Biochemist: The target is a bacterial CRISPR-associated protein: MYLVFSHSLTKEQEEDARKSLKIDKFIYMPDELKNIWANINPYGELPTDDIQKIKDYLYDNAKKGDFILIQGDFGAVFNLVKWCFENDFVPVYSTTKRVHQEKTLKSGQVESRKIFKHVNFRRYI

The starting minibinder is: LREEAREYLRELDALEDLMNADEDDDFFDGFASSPEEIRHVVAQAKNGLRQLLAALEADEAAGAAGAAAARRRRFYRFFLREIKDYLRDFLGPQ

The two are predicted to dock like this:
Amino acid sequence: MYLVFSHSLTKEQEEDARKSLKIDKFIYMPDELKNIWANINPYGELPTDDIQKIKDYLYDNAKKGDFILIQGDFGAVFNLVKWCFENDFVPVYSTTKRVHQEKTLKSGQVESRKIFKHVNFRRYI
Amino acid sequence: LREEAREYLRELDALEDLMNADEDDDFFDGFASSPEEIRHVVAQAKNGLRQLLAALEADEAAGAAGAAAARRRRFYRFFLREIKDYLRDFLGPQ
Repeated sequence: MYLVFSHSLTKEQEEDARKSLKIDKFIYMPDELKNIWANINPYGELPTDDIQKIKDYLYDNAKKGDFILIQGDFGAVFNLVKWCFENDFVPVYSTTKRVHQEKTLKSGQVESRKIFKHVNFRRYI
Repeated sequence: LREEAREYLRELDALEDLMNADEDDDFFDGFASSPEEIRHVVAQAKNGLRQLLAALEADEAAGAAGAAAARRRRFYRFFLREIKDYLRDFLGPQ
């Protein structure tokens, strides 16, 4: 599975990908491409030249039918997922749900917060 | 689909205007996320909507039809829904 993702996978995400998608190998992008993906400017025009570098990387390295995790800036995601469909790659994303988490602090106090937990990998339609 | 995406983009523009007009940041007191995070996510959503609308307009201008065009239209609807759902969840109860 190629990772177009600005973060590292959690253990939960890795375990689910191995189980549900039969993934042996998680392939992170080179640091230059990770930095491009993590730093997409949401203001102004989509940086299509920078995104093309990521497309060229995937075209040169991934095989037809490979899973590609794509999460990030909505405009960049839209552009890359559409390209994946045109090139027979399988774009996916991690679904999450809000979970109420209670944590008992060392003081004995209970802290309550919302977190997003991984539920499943889903294919883009 | 086009009208729905345009209407939502207008709603996000109005939301940004409210955020920018609030110099004391009282607007943000009701949200769990920081002002910077909210502004960033709204900007990302607007950019995604612009890309979706550009793709719709290009398909319409080309007279796109058939199975491939139908699949693209399903993806566009799906993507619009994902943006709306993400923002709803991200902003929390409002």

Structural biologist: All structures and outcomes here are computed, not measured, with each effect judged by comparing predicted interfaces.

Biochemist: The first step is Asn47Tyr. Is that predicted to make a better binder?

Structural biologist: No, far worse. Asn47, in the binder's second helix, grazes target Pro42, Leu46, Asp73 and their neighbours. With tyrosine, no reliable complex emerges, perhaps because the ring has too little room.

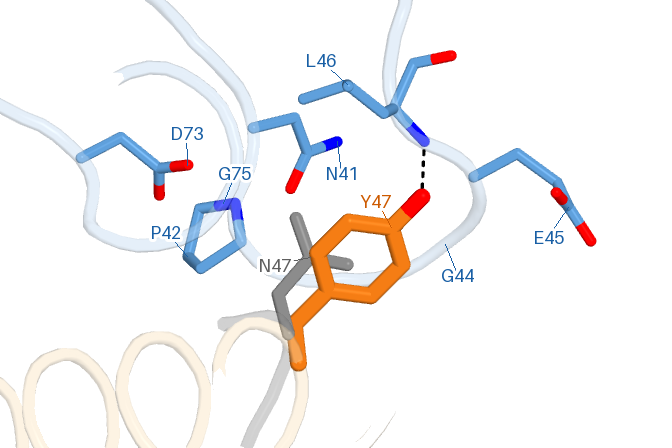
Binder swap Asn47Tyr, with the old side chain gray, the new one orange, and target residues including Pro42, Leu46 and Asp73 blue. Each close-up shows one of several predicted models, with close polar atoms joined by dashes; only those that persist from model to model count as bonds in the text.

Biochemist: Does Ala45Met weaken the starting design's interaction?

Structural biologist: Yes, predicted binding weakens. The binder's Ala45, also in helix 2, rests against target Phe74. Methionine may be too long there, though the variant's placement is uncertain.

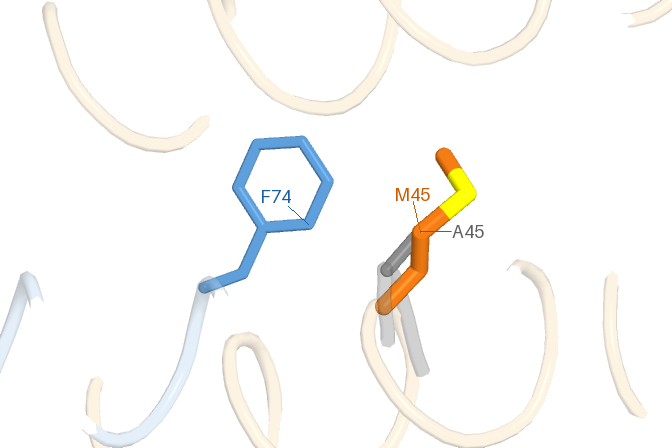
Binder swap Ala45Met beside target Phe74.

Biochemist: What is the expected effect of Ala43Lys with Tyr86Trp?

Structural biologist: Binding is expected to fall sharply. Binder Ala43 meets Pro42 and Tyr43 in a target loop, while binder Tyr86, in helix 3, lies against target Phe74. Both swaps add bulk, but neither can be singled out, and there is no dependable structure.

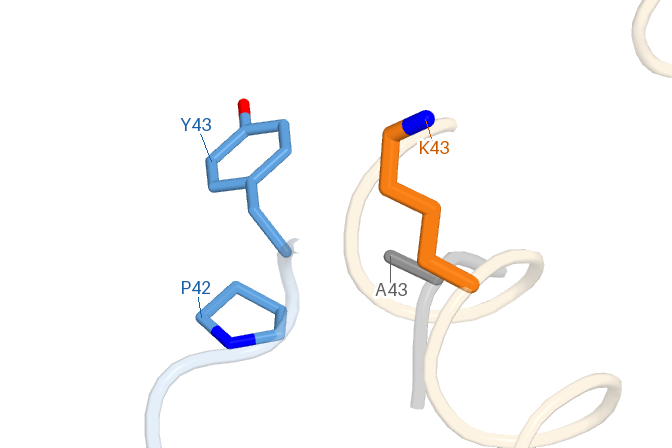
Binder swap Ala43Lys beside target Pro42 and Tyr43.

Biochemist: Is Gln51Ala with Glu82Ala predicted to bind better?

Structural biologist: No, worse, so the starting design stays. Binder Gln51, in helix 2, lies across target Leu46, Gly75 and Phe78, whereas binder Glu82, in helix 3, only brushes target Tyr93. Trimming the glutamine might cost useful packing, but the swaps come together and the resulting complex is uncertain.

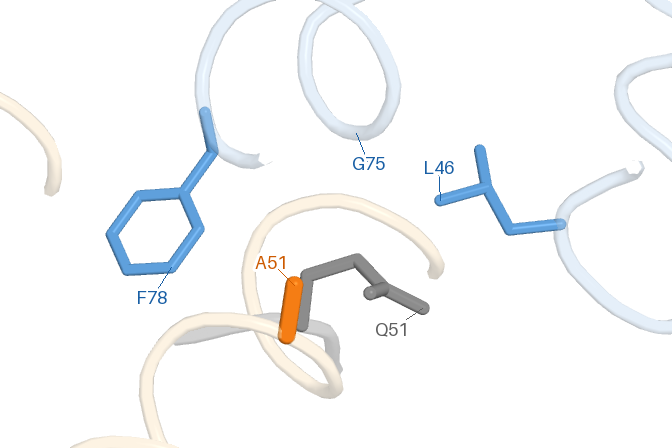
Binder swap Gln51Ala beside target Leu46, Gly75 and Phe78.

Biochemist: Do Asn47Ser and Phe78Leu weaken the interaction?

Structural biologist: No, it is predicted to tighten, making this the best design so far. Binder Ser47 still touches the target only lightly. Binder Leu78, in helix 3, keeps target Tyr124 but loses Tyr93 and Ile125. Meanwhile, binder Glu82 gains a hydrogen bond to target Tyr93 and a salt bridge with Arg122, which may outweigh the lost packing.

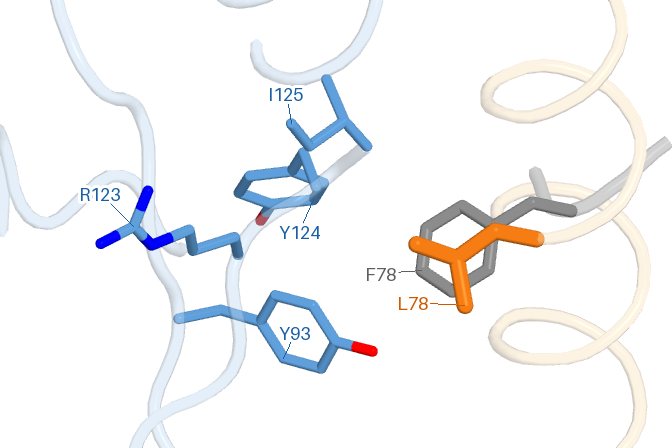
Binder swap Phe78Leu beside target Tyr93, Tyr124 and Ile125.

Biochemist: On that design, what should Gly48Asp with Phe75Tyr do?

Structural biologist: They are expected to diminish binding greatly, so neither is kept. Binder Gly48, in helix 2, skims target Phe74 and Gly75. Binder Phe75, in helix 3, nestles among target Phe78, Val81, Phe85 and Tyr124. Both swaps bring larger, more polar groups to a greasy surface, a plausible cost, although the variant cannot be placed reliably.

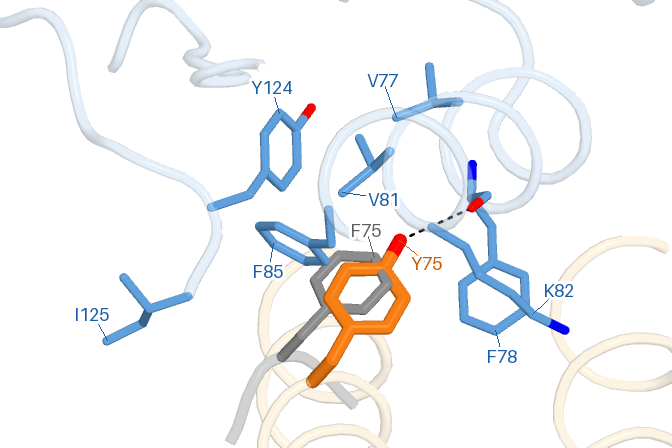
Binder swap Phe75Tyr beside target Phe78, Val81, Phe85 and Tyr124.

Biochemist: The next step pairs Gln44Ser with Leu78Phe. Is that predicted to be better?

Structural biologist: Yes, predicted better, and both swaps carry forward. In helix 2, binder Gln44 leans on target Pro42 and Asp73; the shorter serine instead hydrogen-bonds to Asp73 and the backbone of target Phe74. The binder's restored Phe78 regains target Tyr93 and Ile125. The polar bonds, the broader ring or both could explain the gain.

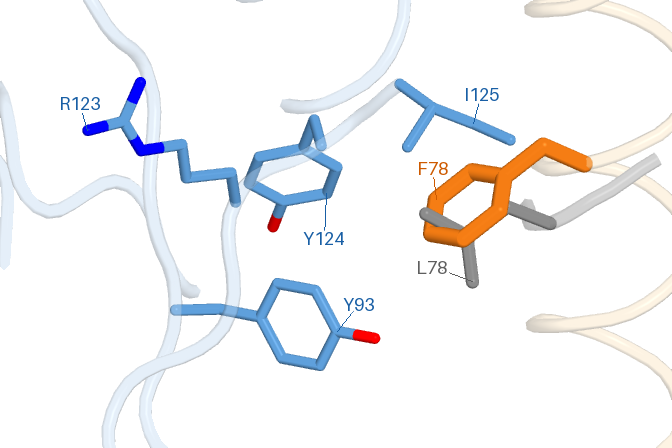
Binder swap Leu78Phe beside target Tyr93, Tyr124 and Ile125.

Biochemist: Does Glu82Ile weaken the interaction?

Structural biologist: No, the modelled interaction tightens, and the swap is kept. Binder Glu82 hydrogen-bonds to target Tyr93, whereas isoleucine presses against both Tyr93 and Tyr124. Binder Phe79 also reaches target Tyr124 now. Covering those rings with hydrocarbon seems worth more than the glutamate's polar bonding.

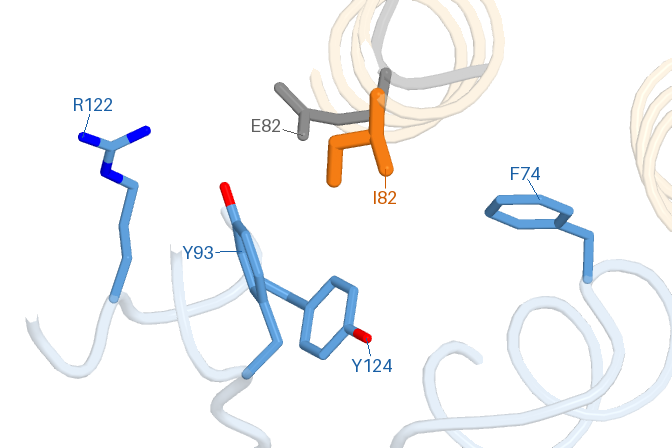
Binder swap Glu82Ile beside target Phe74, Tyr93, Arg122 and Tyr124.

Biochemist: What is expected from Gln51Pro with Phe75Thr?

Structural biologist: A large drop in predicted binding, with no trustworthy complex. Proline could disrupt helix 2 where binder Gln51 meets target Leu46, Gly75 and Phe78. Threonine is probably too small to replace binder Phe75, which by now touches target Phe78, Val81, Lys82, Phe85, Tyr124 and Ile125. Either could be responsible.

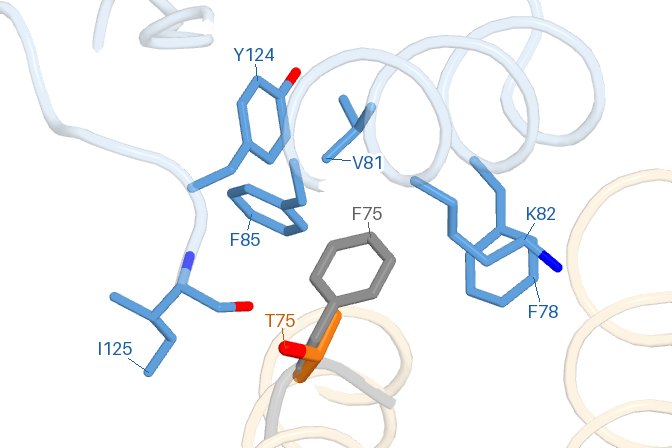
Binder swap Phe75Thr beside target Phe78, Val81, Phe85 and Ile125.

Biochemist: Is the Ser47Gly variant predicted to be the better binder?

Structural biologist: No, predicted comparable, so serine stays. Binder Ser47 grazes target Pro42, Leu46, Asp73 and Gly75, and glycine retains only a light touch on Gly75. The serine side chain apparently adds little, and given the tyrosine result, staying small may matter more.

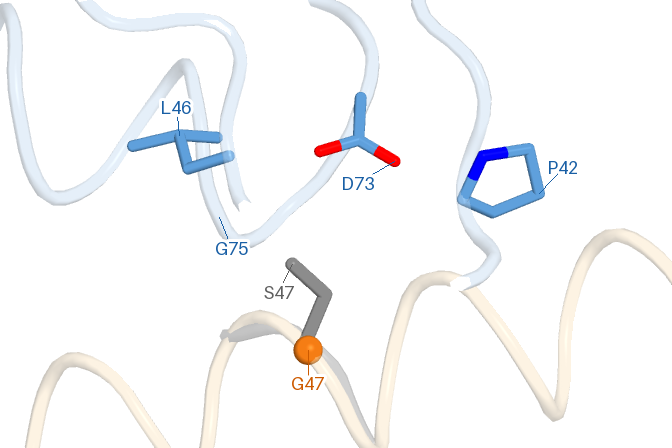
Binder swap Ser47Gly beside target Pro42, Leu46, Asp73 and Gly75.

Biochemist: Do Phe79Tyr and Gly92Arg weaken the interaction?

Structural biologist: No, it is computed to tighten, and this becomes the best design so far. In helix 3, binder Tyr79 keeps the phenylalanine's contacts with target Phe74, Val77, Phe78 and Tyr124, and adds a hydrogen bond to the Phe74 backbone. In the binder's tail, Arg92 retains the backbone hydrogen bond to target Arg98 and now lies against that residue, despite their shared positive charge. Either swap, or both, may help.

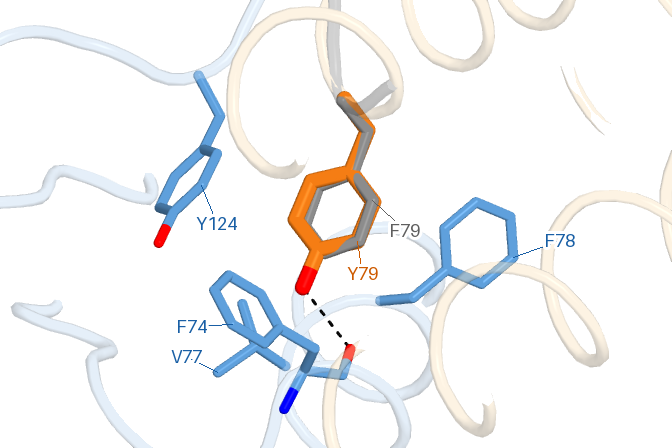
Binder swap Phe79Tyr beside target Phe74, Val77, Phe78 and Tyr124.

Biochemist: What is the expected effect of Tyr76Trp with Tyr79Phe?

Structural biologist: Binding is expected to diminish steeply. Binder Tyr76, in helix 3, touches target Phe78 and Lys82, but tryptophan keeps only Phe78. Returning binder position 79 to phenylalanine preserves its packing while removing the hydrogen bond to target Phe74. Both losses may contribute.

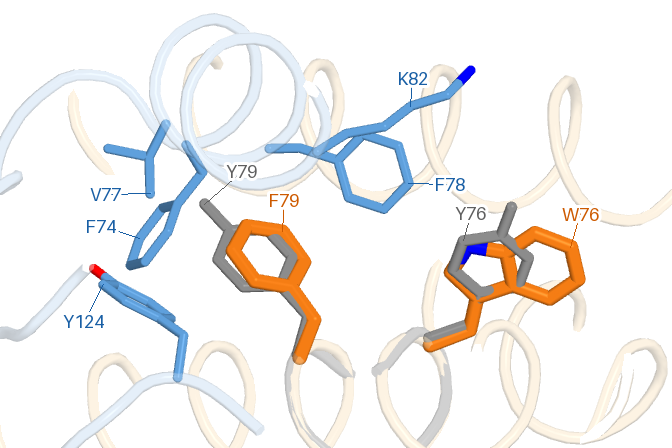
Binder swaps Tyr79Phe and Tyr76Trp beside target Phe74, Phe78 and Lys82.

Biochemist: Is a step combining Ser44Gln and Phe75Tyr predicted to bind better?

Structural biologist: No, far worse. Binder Gln44 settles back against target Pro42 and Asp73, giving up serine's hydrogen bonds. Binder Tyr75 keeps the ring's contacts and even hydrogen-bonds to the backbone of target Phe78. That casts suspicion on losing the serine, though both variants containing Tyr75 fare badly, so the tyrosine is not cleared.

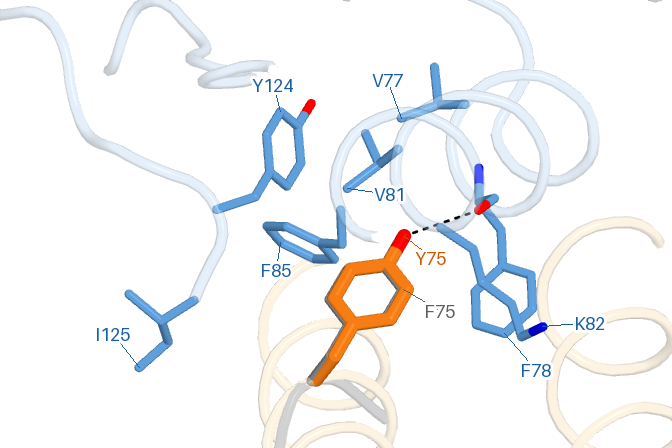
Binder swap Phe75Tyr beside target Phe78, Val81, Lys82 and Phe85.

Biochemist: Do Ser44Pro and Ala45Ile weaken the interaction?

Structural biologist: Yes, predicted binding is much weaker. Binder Pro44 trades serine's hydrogen bonds for packing against target Pro42, Asp73 and Phe74, plus a backbone bond to Gly75. Binder Ile45 meets target Phe74, as alanine does. Further along, binder Gln51 gains a hydrogen bond to target Gly75 but loses its packing there and on Leu46, and binder Ala55 leaves target Phe78. This suggests that helix 2 sits less snugly.

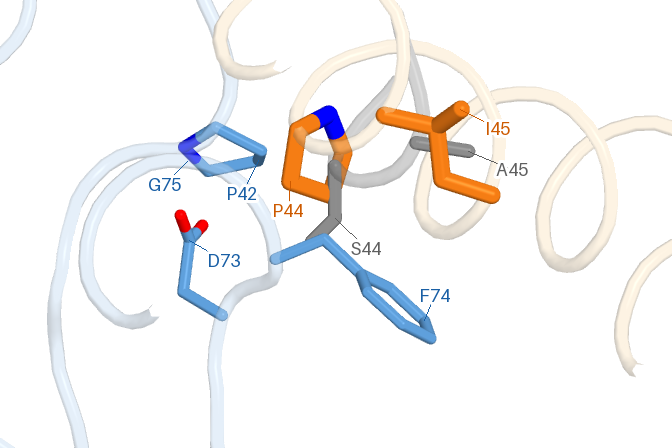
Binder swaps Ser44Pro and Ala45Ile beside target Pro42, Asp73, Phe74 and Gly75.

Biochemist: What should Arg92Lys with Pro93Met do to binding?

Structural biologist: They are expected to have essentially no effect, so the best design so far stands. Binder Pro93 only brushes target Arg98, while methionine packs against it and reaches Lys114, Ile115 and Phe116. Binder Lys92 stays beside target Arg98, but the backbone hydrogen bonds from binder positions 89 and 92 to that arginine disappear. Gains and losses may cancel.

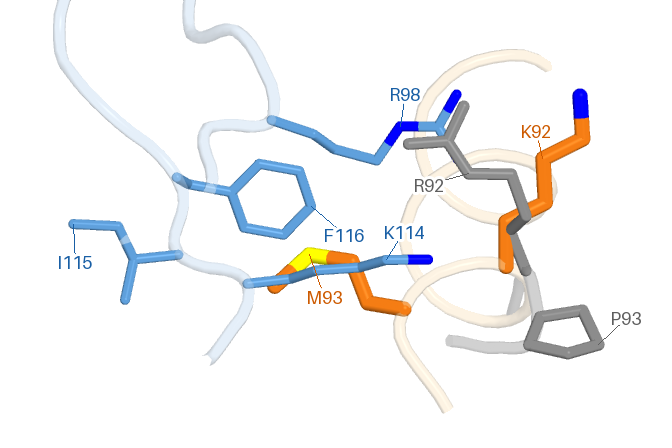
Binder swaps Arg92Lys and Pro93Met beside target Arg98, Lys114, Ile115 and Phe116.

Biochemist: Is Leu52Phe with Phe75Leu predicted to be better?

Structural biologist: No, predicted far worse. Binder Leu52 and Phe75 both contact target Phe78, from helices 2 and 3 respectively. Exchanging their side chains might crowd the first site and underfill the second, but no credible structure shows which matters.

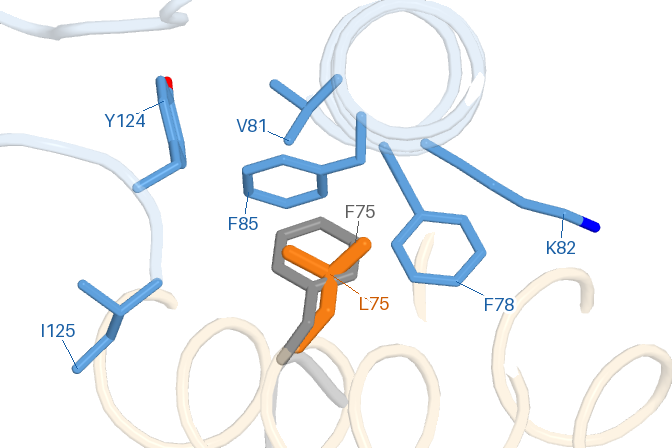
Binder swap Phe75Leu beside target Phe78, Val81, Phe85 and Tyr124.

Biochemist: Which design is best overall?

Structural biologist: The one carrying Gln44Ser, Asn47Ser, Phe79Tyr, Glu82Ile and Gly92Arg, which is predicted to bind far better than the start. Its sequence is: LREEAREYLRELDALEDLMNADEDDDFFDGFASSPEEIRHVVASAKSGLRQLLAALEADEAAGAAGAAAARRRRFYRFYLRIIKDYLRDFLRPQ

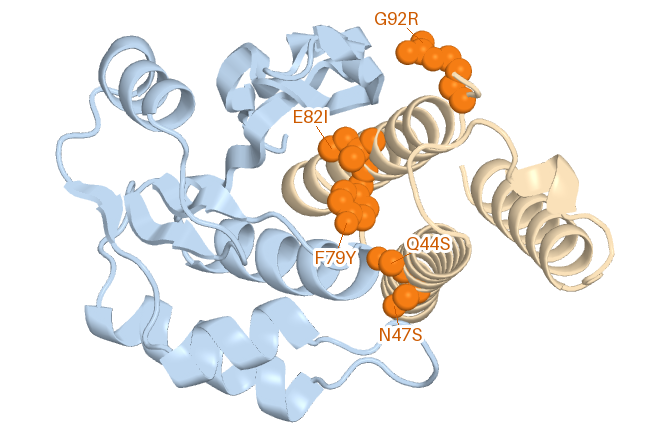
The final complex, with the target pale blue, the binder pale orange, and side chains that differ from the start as orange spheres.

Biochemist: So what does this target want from a binder?

Structural biologist: The predictions favor broad hydrophobic cover of the target's Phe74, Phe78, Phe85, Tyr93 and Tyr124. Binder helix 3 supplies most of it, with rings at Phe75, Tyr76, Phe78, Tyr79 and Tyr86, and isoleucines at 82 and 83. On helix 2, they favor keeping Gln51 and Leu52 against target Phe78, with small residues at 43, 45, 47 and 48.

The favored design also hydrogen-bonds through binder Ser44 to target Asp73, through Ser44 and Tyr79 to the backbone of target Phe74, and through the binder backbone at 89 and 92 to target Arg98.

The predictions argue against bulk at those small positions, proline in helix 2, and replacing binder Ser44 or Phe75. Most of that evidence comes from paired swaps, so the firmest lessons are to avoid tyrosine at 47 and methionine at 45, and to prefer isoleucine over glutamate at 82.